Designing a minibinder for a DUF192 protein

The target is a DUF192 domain-containing protein from Pseudomonadota, possibly just one domain of it. Its site consists largely of loops and mixes aromatic, aliphatic and charged side chains.

Target sequence: MSLLFLAGPSQASEEVVRLPVEQVIVTTDRGDIAFATEIATTDETRSRGLMFRRSMGEREAMLFHWPSPRLVSMWMRNTYLSLDMLFVAADGLVVHVQANTVPQSLDVLSAGREVTAVMELVAGTAAKLGIRPGSRLKHRFFNGS

Starting binder, 91 residues: QEMPDELVKLLEDLKKVGLPEEKYKKLMEKALKIIHELVSNGIDDVDEAMEKLDEKMEDFIIKNPKARKILRKIYRILVEMRLKEKAEQEQ

The predicted pose of the binder on its target:
Amino acid sequence: MSLLFLAGPSQASEEVVRLPVEQVIVTTDRGDIAFATEIATTDETRSRGLMFRRSMGEREAMLFHWPSPRLVSMWMRNTYLSLDMLFVAADGLVVHVQANTVPQSLDVLSAGREVTAVMELVAGTAAKLGIRPGSRLKHRFFNGS
Amino acid sequence: QEMPDELVKLLEDLKKVGLPEEKYKKLMEKALKIIHELVSNGIDDVDEAMEKLDEKMEDFIIKNPKARKILRKIYRILVEMRLKEKAEQEQ
């Protein structure tokens, strides 16, 4: 066994690398809520997502974005945190909320319609803050509607 | 996290194999959970994995050959994904 297994947390390949963070605002009937949001826009970053994360703050999130509307399928493979998944149309409209996802599940999670984004929050956040279908994301990916 | 399109298709096929009963849905969910655990524990051999799956599910999967065929395909893909992910981390 090489000494690499005994190396401390300074080994770059063993550290969680956060993705670029941008503000995403969710507009609800109770007002606007700001999230510090990691942005996943490549096949690799969307595939990894929040896998292996052990904690996430109540105002932190990850936004998955695709360049064109499509049927998106999500899962909880290697994902320890229970999440709320917001499925979001091209104009920023939340069209479906999959609340309280089951950690480690391989079940297919989808909106049943085309979307351009999924926003993942700590489970329970959507209910607590009144985020529902009809809420709207504001961010540079969504053109104004 | 985003699921590969190939797996989406296989998981949809898996749902169609069983009857539309809540019991069958729960058994398939259990099978997928066990499969995920087996892959995560480093079991690469599909035959070994299917044997362990049947041990944990009291031979339910062996009695449903269509489901077993699809689960074998899913398992192979999950193993390939894990091996690819490990190889990329070692570069």

Every structure and binding effect described here is computed, not measured. Each variant mutates the binder and is compared with the parent, the best design so far.

Met3, in the binder's opening loop, packs against target Ser73, Trp75 and Val108. Is Met3Asn predicted to gain or lose affinity?

Result: It loses predicted affinity. Asn3 keeps a backbone hydrogen bond to target Ser73, and Leu11 gains contact with target Trp75, but the short, polar asparagine misses target Val108. A longer nonpolar side chain probably suits this patch.

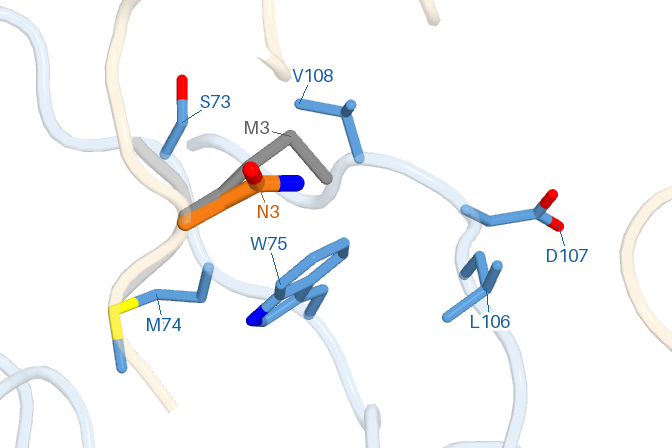
Met3Asn near target Ser73, Trp75 and Val108, with the old side chain gray, the new one orange and target residues blue. Only one of the repeated predictions is pictured each time, with dashes for its possible hydrogen bonds; a bond that most other predictions lack is treated as absent in the text.

Gln1 nestles against target residues 48 to 51 and hydrogen-bonds to target Glu120 and the backbones of target Leu50 and Trp75. Does Gln1Phe hold the target more firmly in the model?

Result: No, far less firmly, and no reliable bound structure emerges. Phenylalanine is bulkier and cannot make glutamine's side-chain hydrogen bonds, which likely matters in so polar a niche.

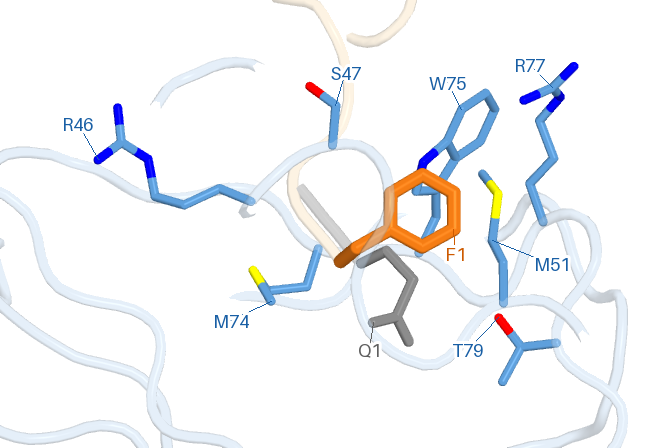
Gln1Phe near target Arg46, Met51 and Trp75.

Glu29, on binder helix 2, lies near the like-charged target Asp107. Is Glu29Arg a stronger or weaker predicted binder?

Result: Neither; it is modelled as about equivalent. Arg29 forms a salt bridge with target Asp107, but perhaps water screens this pair too well for it to matter.

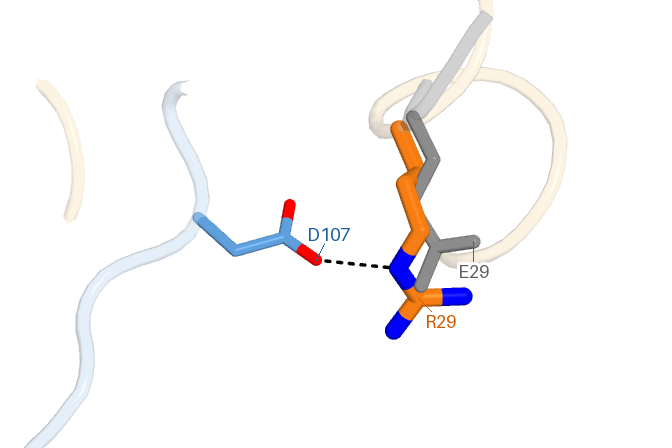
Glu29Arg beside target Asp107.

Val8, on helix 1, rests against target Ser73. How would a binder carrying Val8Thr be expected to fare?

Result: Likely better than the parent, which it replaces. Threonine, similar in shape to valine, keeps the packing and adds a hydrogen bond to target Ser73, a plausible source of the gain.

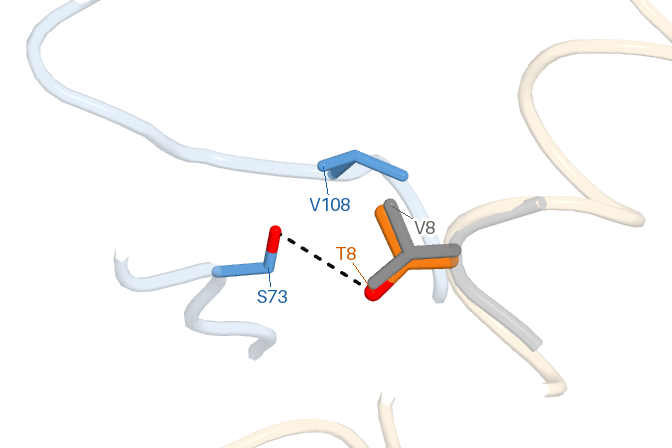
Val8Thr near target Ser73 and Val108.

Met3 lies against target Trp75 and Val108, while Glu85, on helix 4, forms a salt bridge with target Arg77. Do Met3Glu and Glu85Arg together raise or lower predicted affinity?

Result: They lower it greatly, leaving no dependable model of the complex. One puts a charge on a nonpolar patch and the other sets arginine against arginine, so either could be responsible.

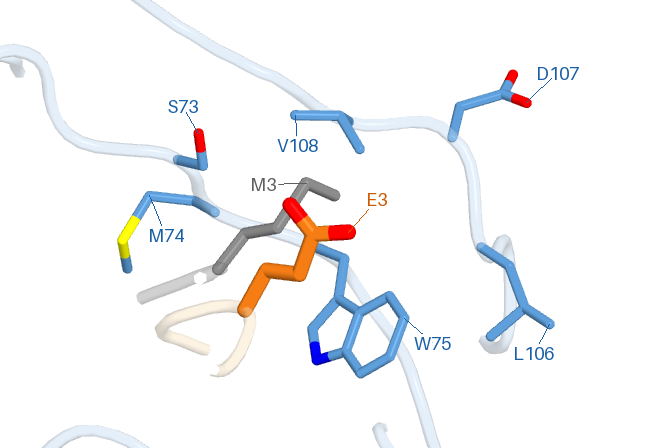
Met3Glu near target Ser73, Trp75 and Val108.

Gln89, late in helix 4, leans on target Ser13. Is Gln89Val predicted to grip more firmly?

Result: No, about as firmly in the model. Val89 touches target Ala12 as well as Ser13, while Pro4 loses contact with target Trp75. Glutamine's amide seems dispensable here.

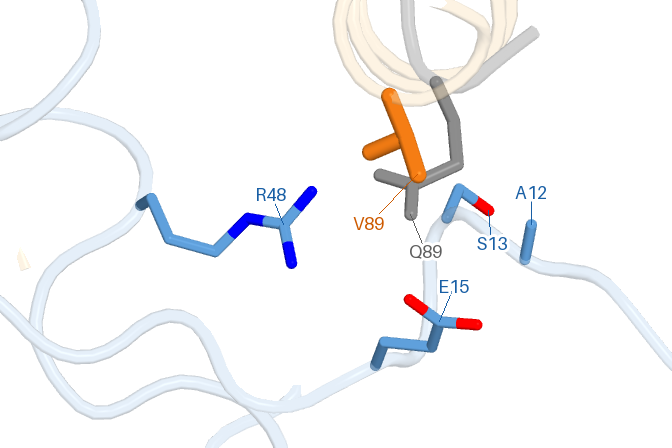
Gln89Val near target Ala12 and Ser13.

Lys15 and Lys86 have no lasting target contacts, while Glu85 pairs with target Arg77. Do Lys15Glu, Glu85Tyr and Lys86Asn make a stronger or weaker predicted binder?

Result: A far weaker one in the model. Tyr85 lies against target Arg48, Asn86 grazes target Ser13, Glu15 makes no steady contact, and Thr8 leaves target Ser73. The lost salt bridge is a suspect, but three mutations share the outcome.

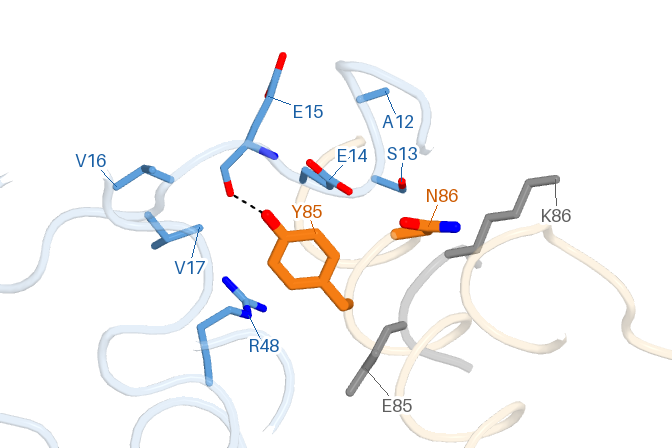
Glu85Tyr and Lys86Asn near target Ser13, Glu15 and Arg48.

Leu11, on helix 1, contacts target Val108. How is Leu11Tyr expected to compare with the parent?

Result: Likely worse. Tyr11 keeps that contact, and Lys25 and Glu85 gain polar ones, but Glu2 and His36 lose hydrogen bonds to target Trp75 and Gln104, respectively. The larger ring may nudge the binder out of position.

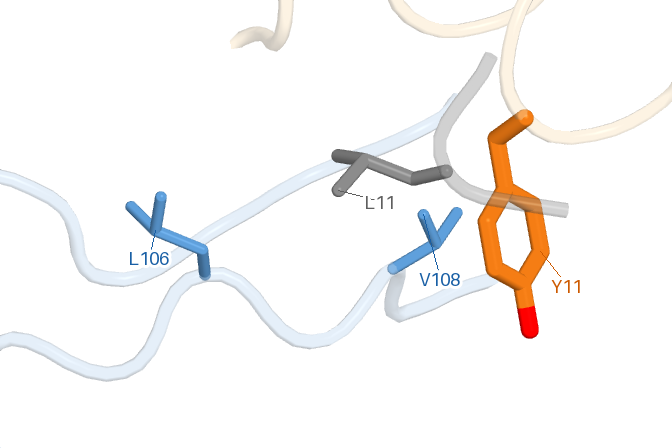
Leu11Tyr near target Leu106 and Val108.

Leu78, on helix 4, packs against target Trp75. Does Leu78Val gain or lose predicted affinity?

Result: It suffers a large predicted loss. Val78 no longer holds contact with the target, and Thr8 and His36 lose hydrogen bonds. Valine, one carbon shorter, probably leaves a gap beside the tryptophan.

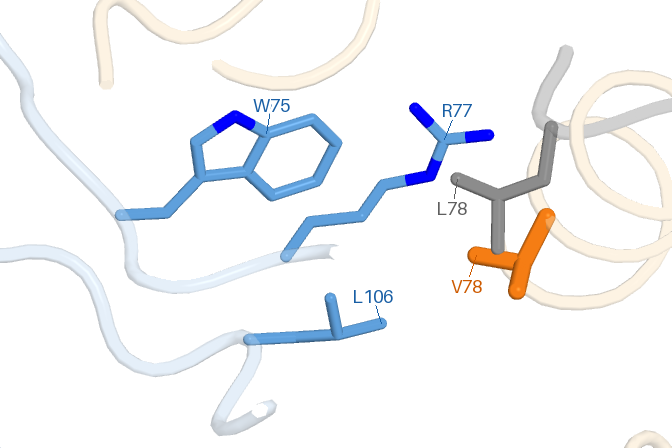
Leu78Val near target Trp75, Arg77 and Leu106.

Gln89 still rests on target Ser13. Would Gln89Arg bind more firmly in the model?

Result: No, predicted binding is about unchanged. Arg89 only brushes target Ala12 and Ser13, suggesting a tolerant position at the rim of the interface.

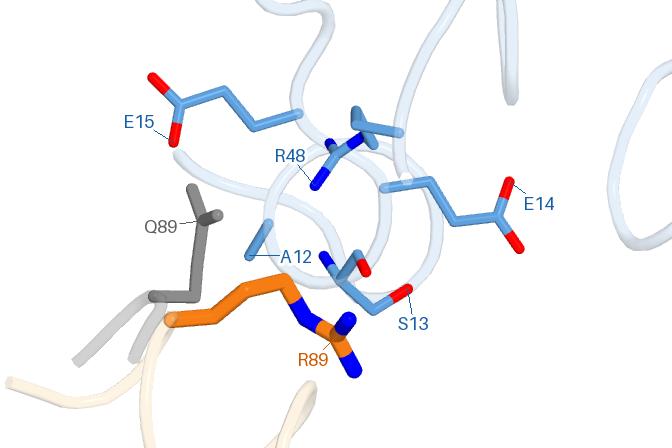
Gln89Arg near target Ala12, Ser13 and Glu15.

Leu32, on helix 2, grazes target Leu106, and Glu85 bridges to target Arg77. Is the variant with Leu32Phe and Glu85Met predicted to be stronger or weaker?

Result: Much weaker in the model. Phe32 finds no steady partner, Met85 trades the salt bridge for packing on target Phe52, and Glu2, Thr8 and Leu11 lose contacts. Losing the acid at 85 again accompanies a large drop, though its effect is not isolated.

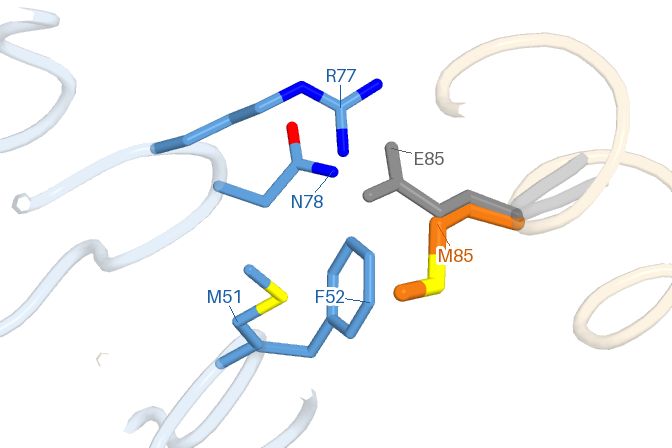
Glu85Met near target Phe52 and Arg77, with the old binder overlaid on the new pose.

Glu2 forms salt bridges with target Arg46 and Arg70 and hydrogen-bonds to target Trp66, while Ser40 skims target Asn78. How would Glu2Val with Ser40Ala be expected to fare?

Result: Likely worse than the parent. Val2 gains packing on target Phe64 and Met74 but cannot form salt bridges, and Ala40, Thr8 and Leu11 lose contacts. The new packing may not repay the lost charge pairing, although Ser40Ala could contribute.

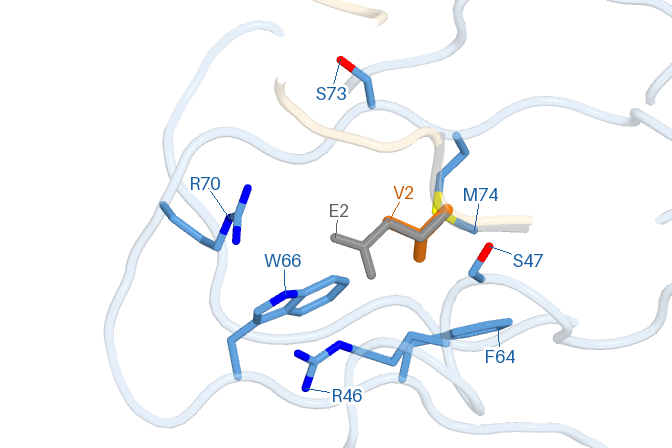
Glu2Val among target Arg46, Phe64, Trp66, Arg70 and Met74.

Leu83, on helix 4, has no steady target contact, and Gln89 touches target Ser13. Do Leu83Ile and Gln89Ala gain or lose predicted affinity?

Result: They gain predicted affinity, and this variant becomes the parent. Ile83 stays off the target, while Ala89 touches target Ala12 and Ser13, as valine did without benefit. The contacts do not explain the gain.

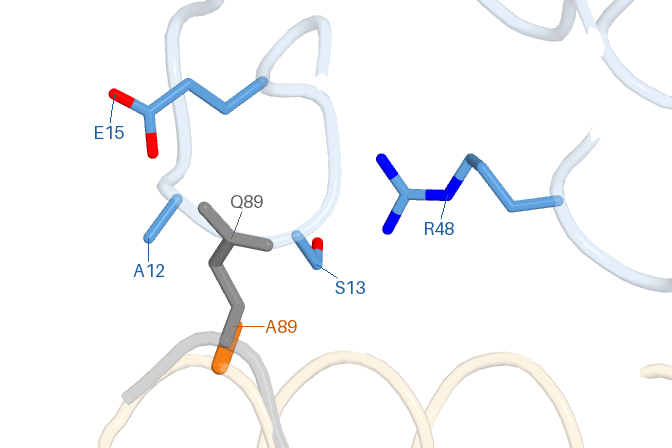
Gln89Ala near target Ala12 and Ser13.

Lys26 and Asn64 make no lasting target contacts, and Glu29 sits near target Asp107. Do Lys26Glu, Glu29Gln and Asn64Asp hold the target more firmly in the model?

Result: Yes, more firmly, and all three are carried forward. The binder shifts, with Gln29 hydrogen-bonding to the backbone of target Gln104 and packing on target Leu106. Met28 also reaches that leucine and Lys25 pairs with target Asp107, while Thr8 loses its hydrogen bond. Glu26 and Asp64 remain off the target. A better fit of helix 2 may explain the gain, but no single mutation can take credit.

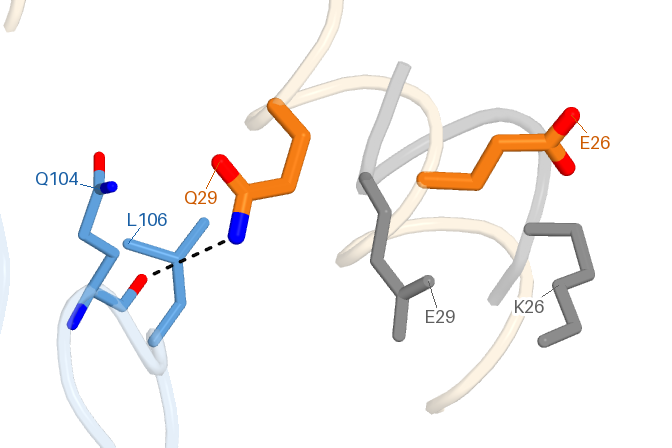
Glu29Gln and Lys26Glu with target Gln104 and Leu106, the old binder overlaid on the new pose.

Thr8 now only grazes target Ser73. Is Thr8Val, restoring the original residue, a stronger or weaker predicted binder?

Result: A stronger one in the model, and the new parent. Val8 also just grazes target Ser73, and Glu2 regains a backbone hydrogen bond to target Trp75. Threonine's hydroxyl may have been useful only while it had a partner.

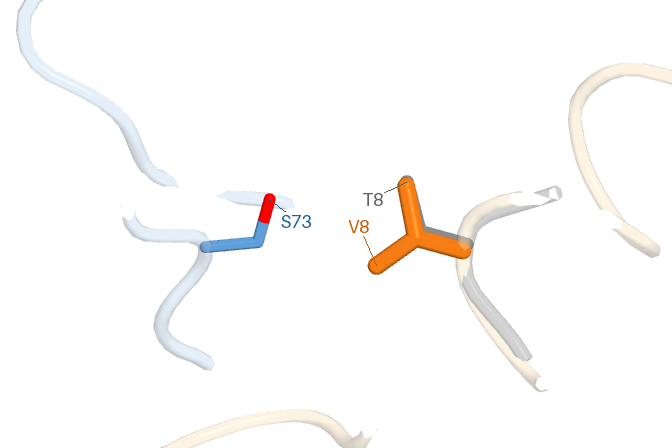
Thr8Val beside target Ser73.

Met81, on helix 4, lies against target Trp75. How is Met81Val expected to fare?

Result: Likely on par with the parent. Val81 gives up that contact and only brushes target Arg77, so this part of the tryptophan's covering seems expendable.

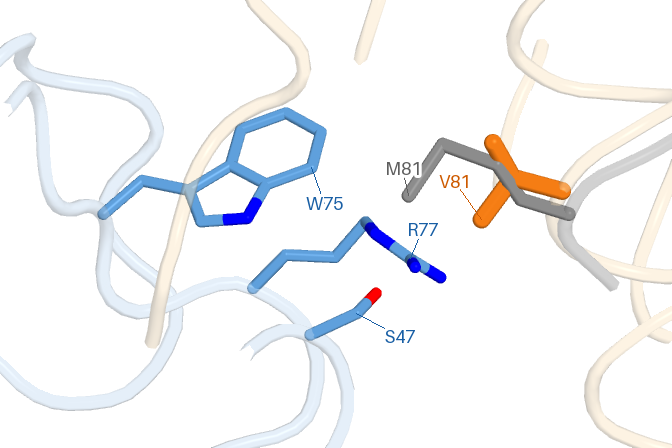
Met81Val near target Trp75 and Arg77.

Leu7, on helix 1, also packs against target Trp75. Does Leu7Trp gain or lose predicted affinity?

Result: It loses a great deal of predicted affinity. Trp7 touches both target Trp75 and Leu106, and some contacts appear elsewhere, but Met28 leaves that leucine and Glu2 and Gln29 lose hydrogen bonds. The bulky ring probably crowds out its neighbours.

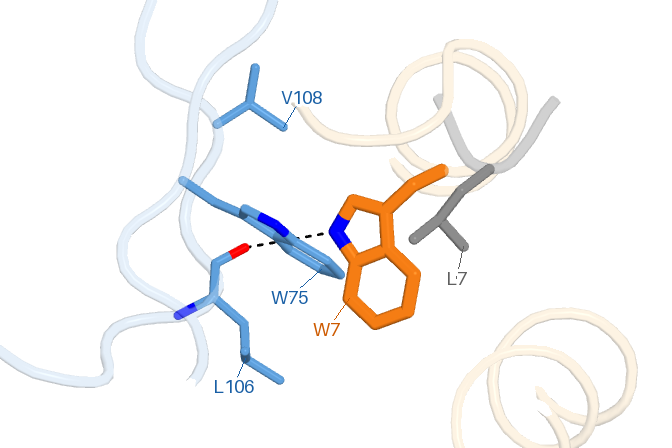
Leu7Trp near target Trp75, Leu106 and Val108.

Arg82, on helix 4, forms a salt bridge with target Glu15. Is Arg82Tyr predicted to bind more firmly?

Result: No, far less firmly in the model. Tyr82 packs on target Arg77 instead, Lys84 loses its salt bridge to target Glu44, and Gln29 and Glu85 lose hydrogen bonds. The positive charge likely helps seat this helix.

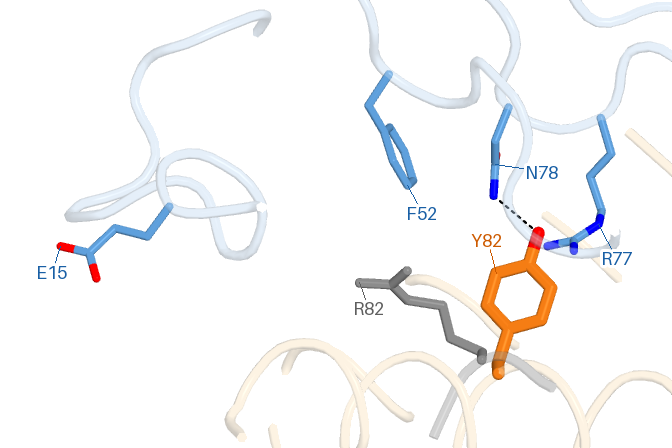
Arg82Tyr near target Glu15, Phe52 and Arg77.

The best design overall is the Thr8Val variant, predicted to bind far better than the start. It differs from the start by Lys26Glu, Glu29Gln, Asn64Asp, Leu83Ile and Gln89Ala.

Final binder: QEMPDELVKLLEDLKKVGLPEEKYKELMQKALKIIHELVSNGIDDVDEAMEKLDEKMEDFIIKDPKARKILRKIYRILVEMRIKEKAEAEQ

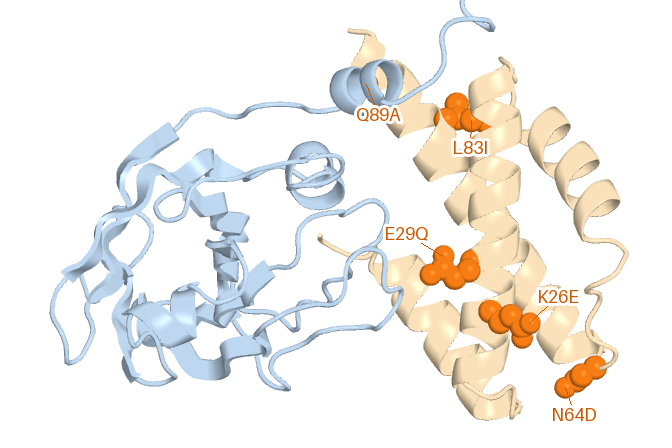
The final complex, with the target pale blue, the binder pale orange and side chains that differ from the start as orange spheres.

The predictions favor a binder anchored by its first three residues: a hydrogen-bonding glutamine at 1, an acid at 2 for target Arg46 and Arg70, and a long nonpolar side chain at 3. Around target Trp75 and Val108, they favor leucine at binder positions 7, 11 and 78. Avoid aromatic rings at 1, 7 and 11, and shortening at 78.

On helix 4, the predictions favor Arg82 opposite target Glu15 and probably Glu85 opposite target Arg77, though Glu85 was never changed alone. Helix 2 appears well placed against target Leu106, with a neutral, polar Gln29. Positions 81 and 89 tolerate substitution, and the choice between valine and threonine at 8 seems to depend on how the binder sits. Above all, avoid trading established salt bridges and hydrogen bonds for extra bulk.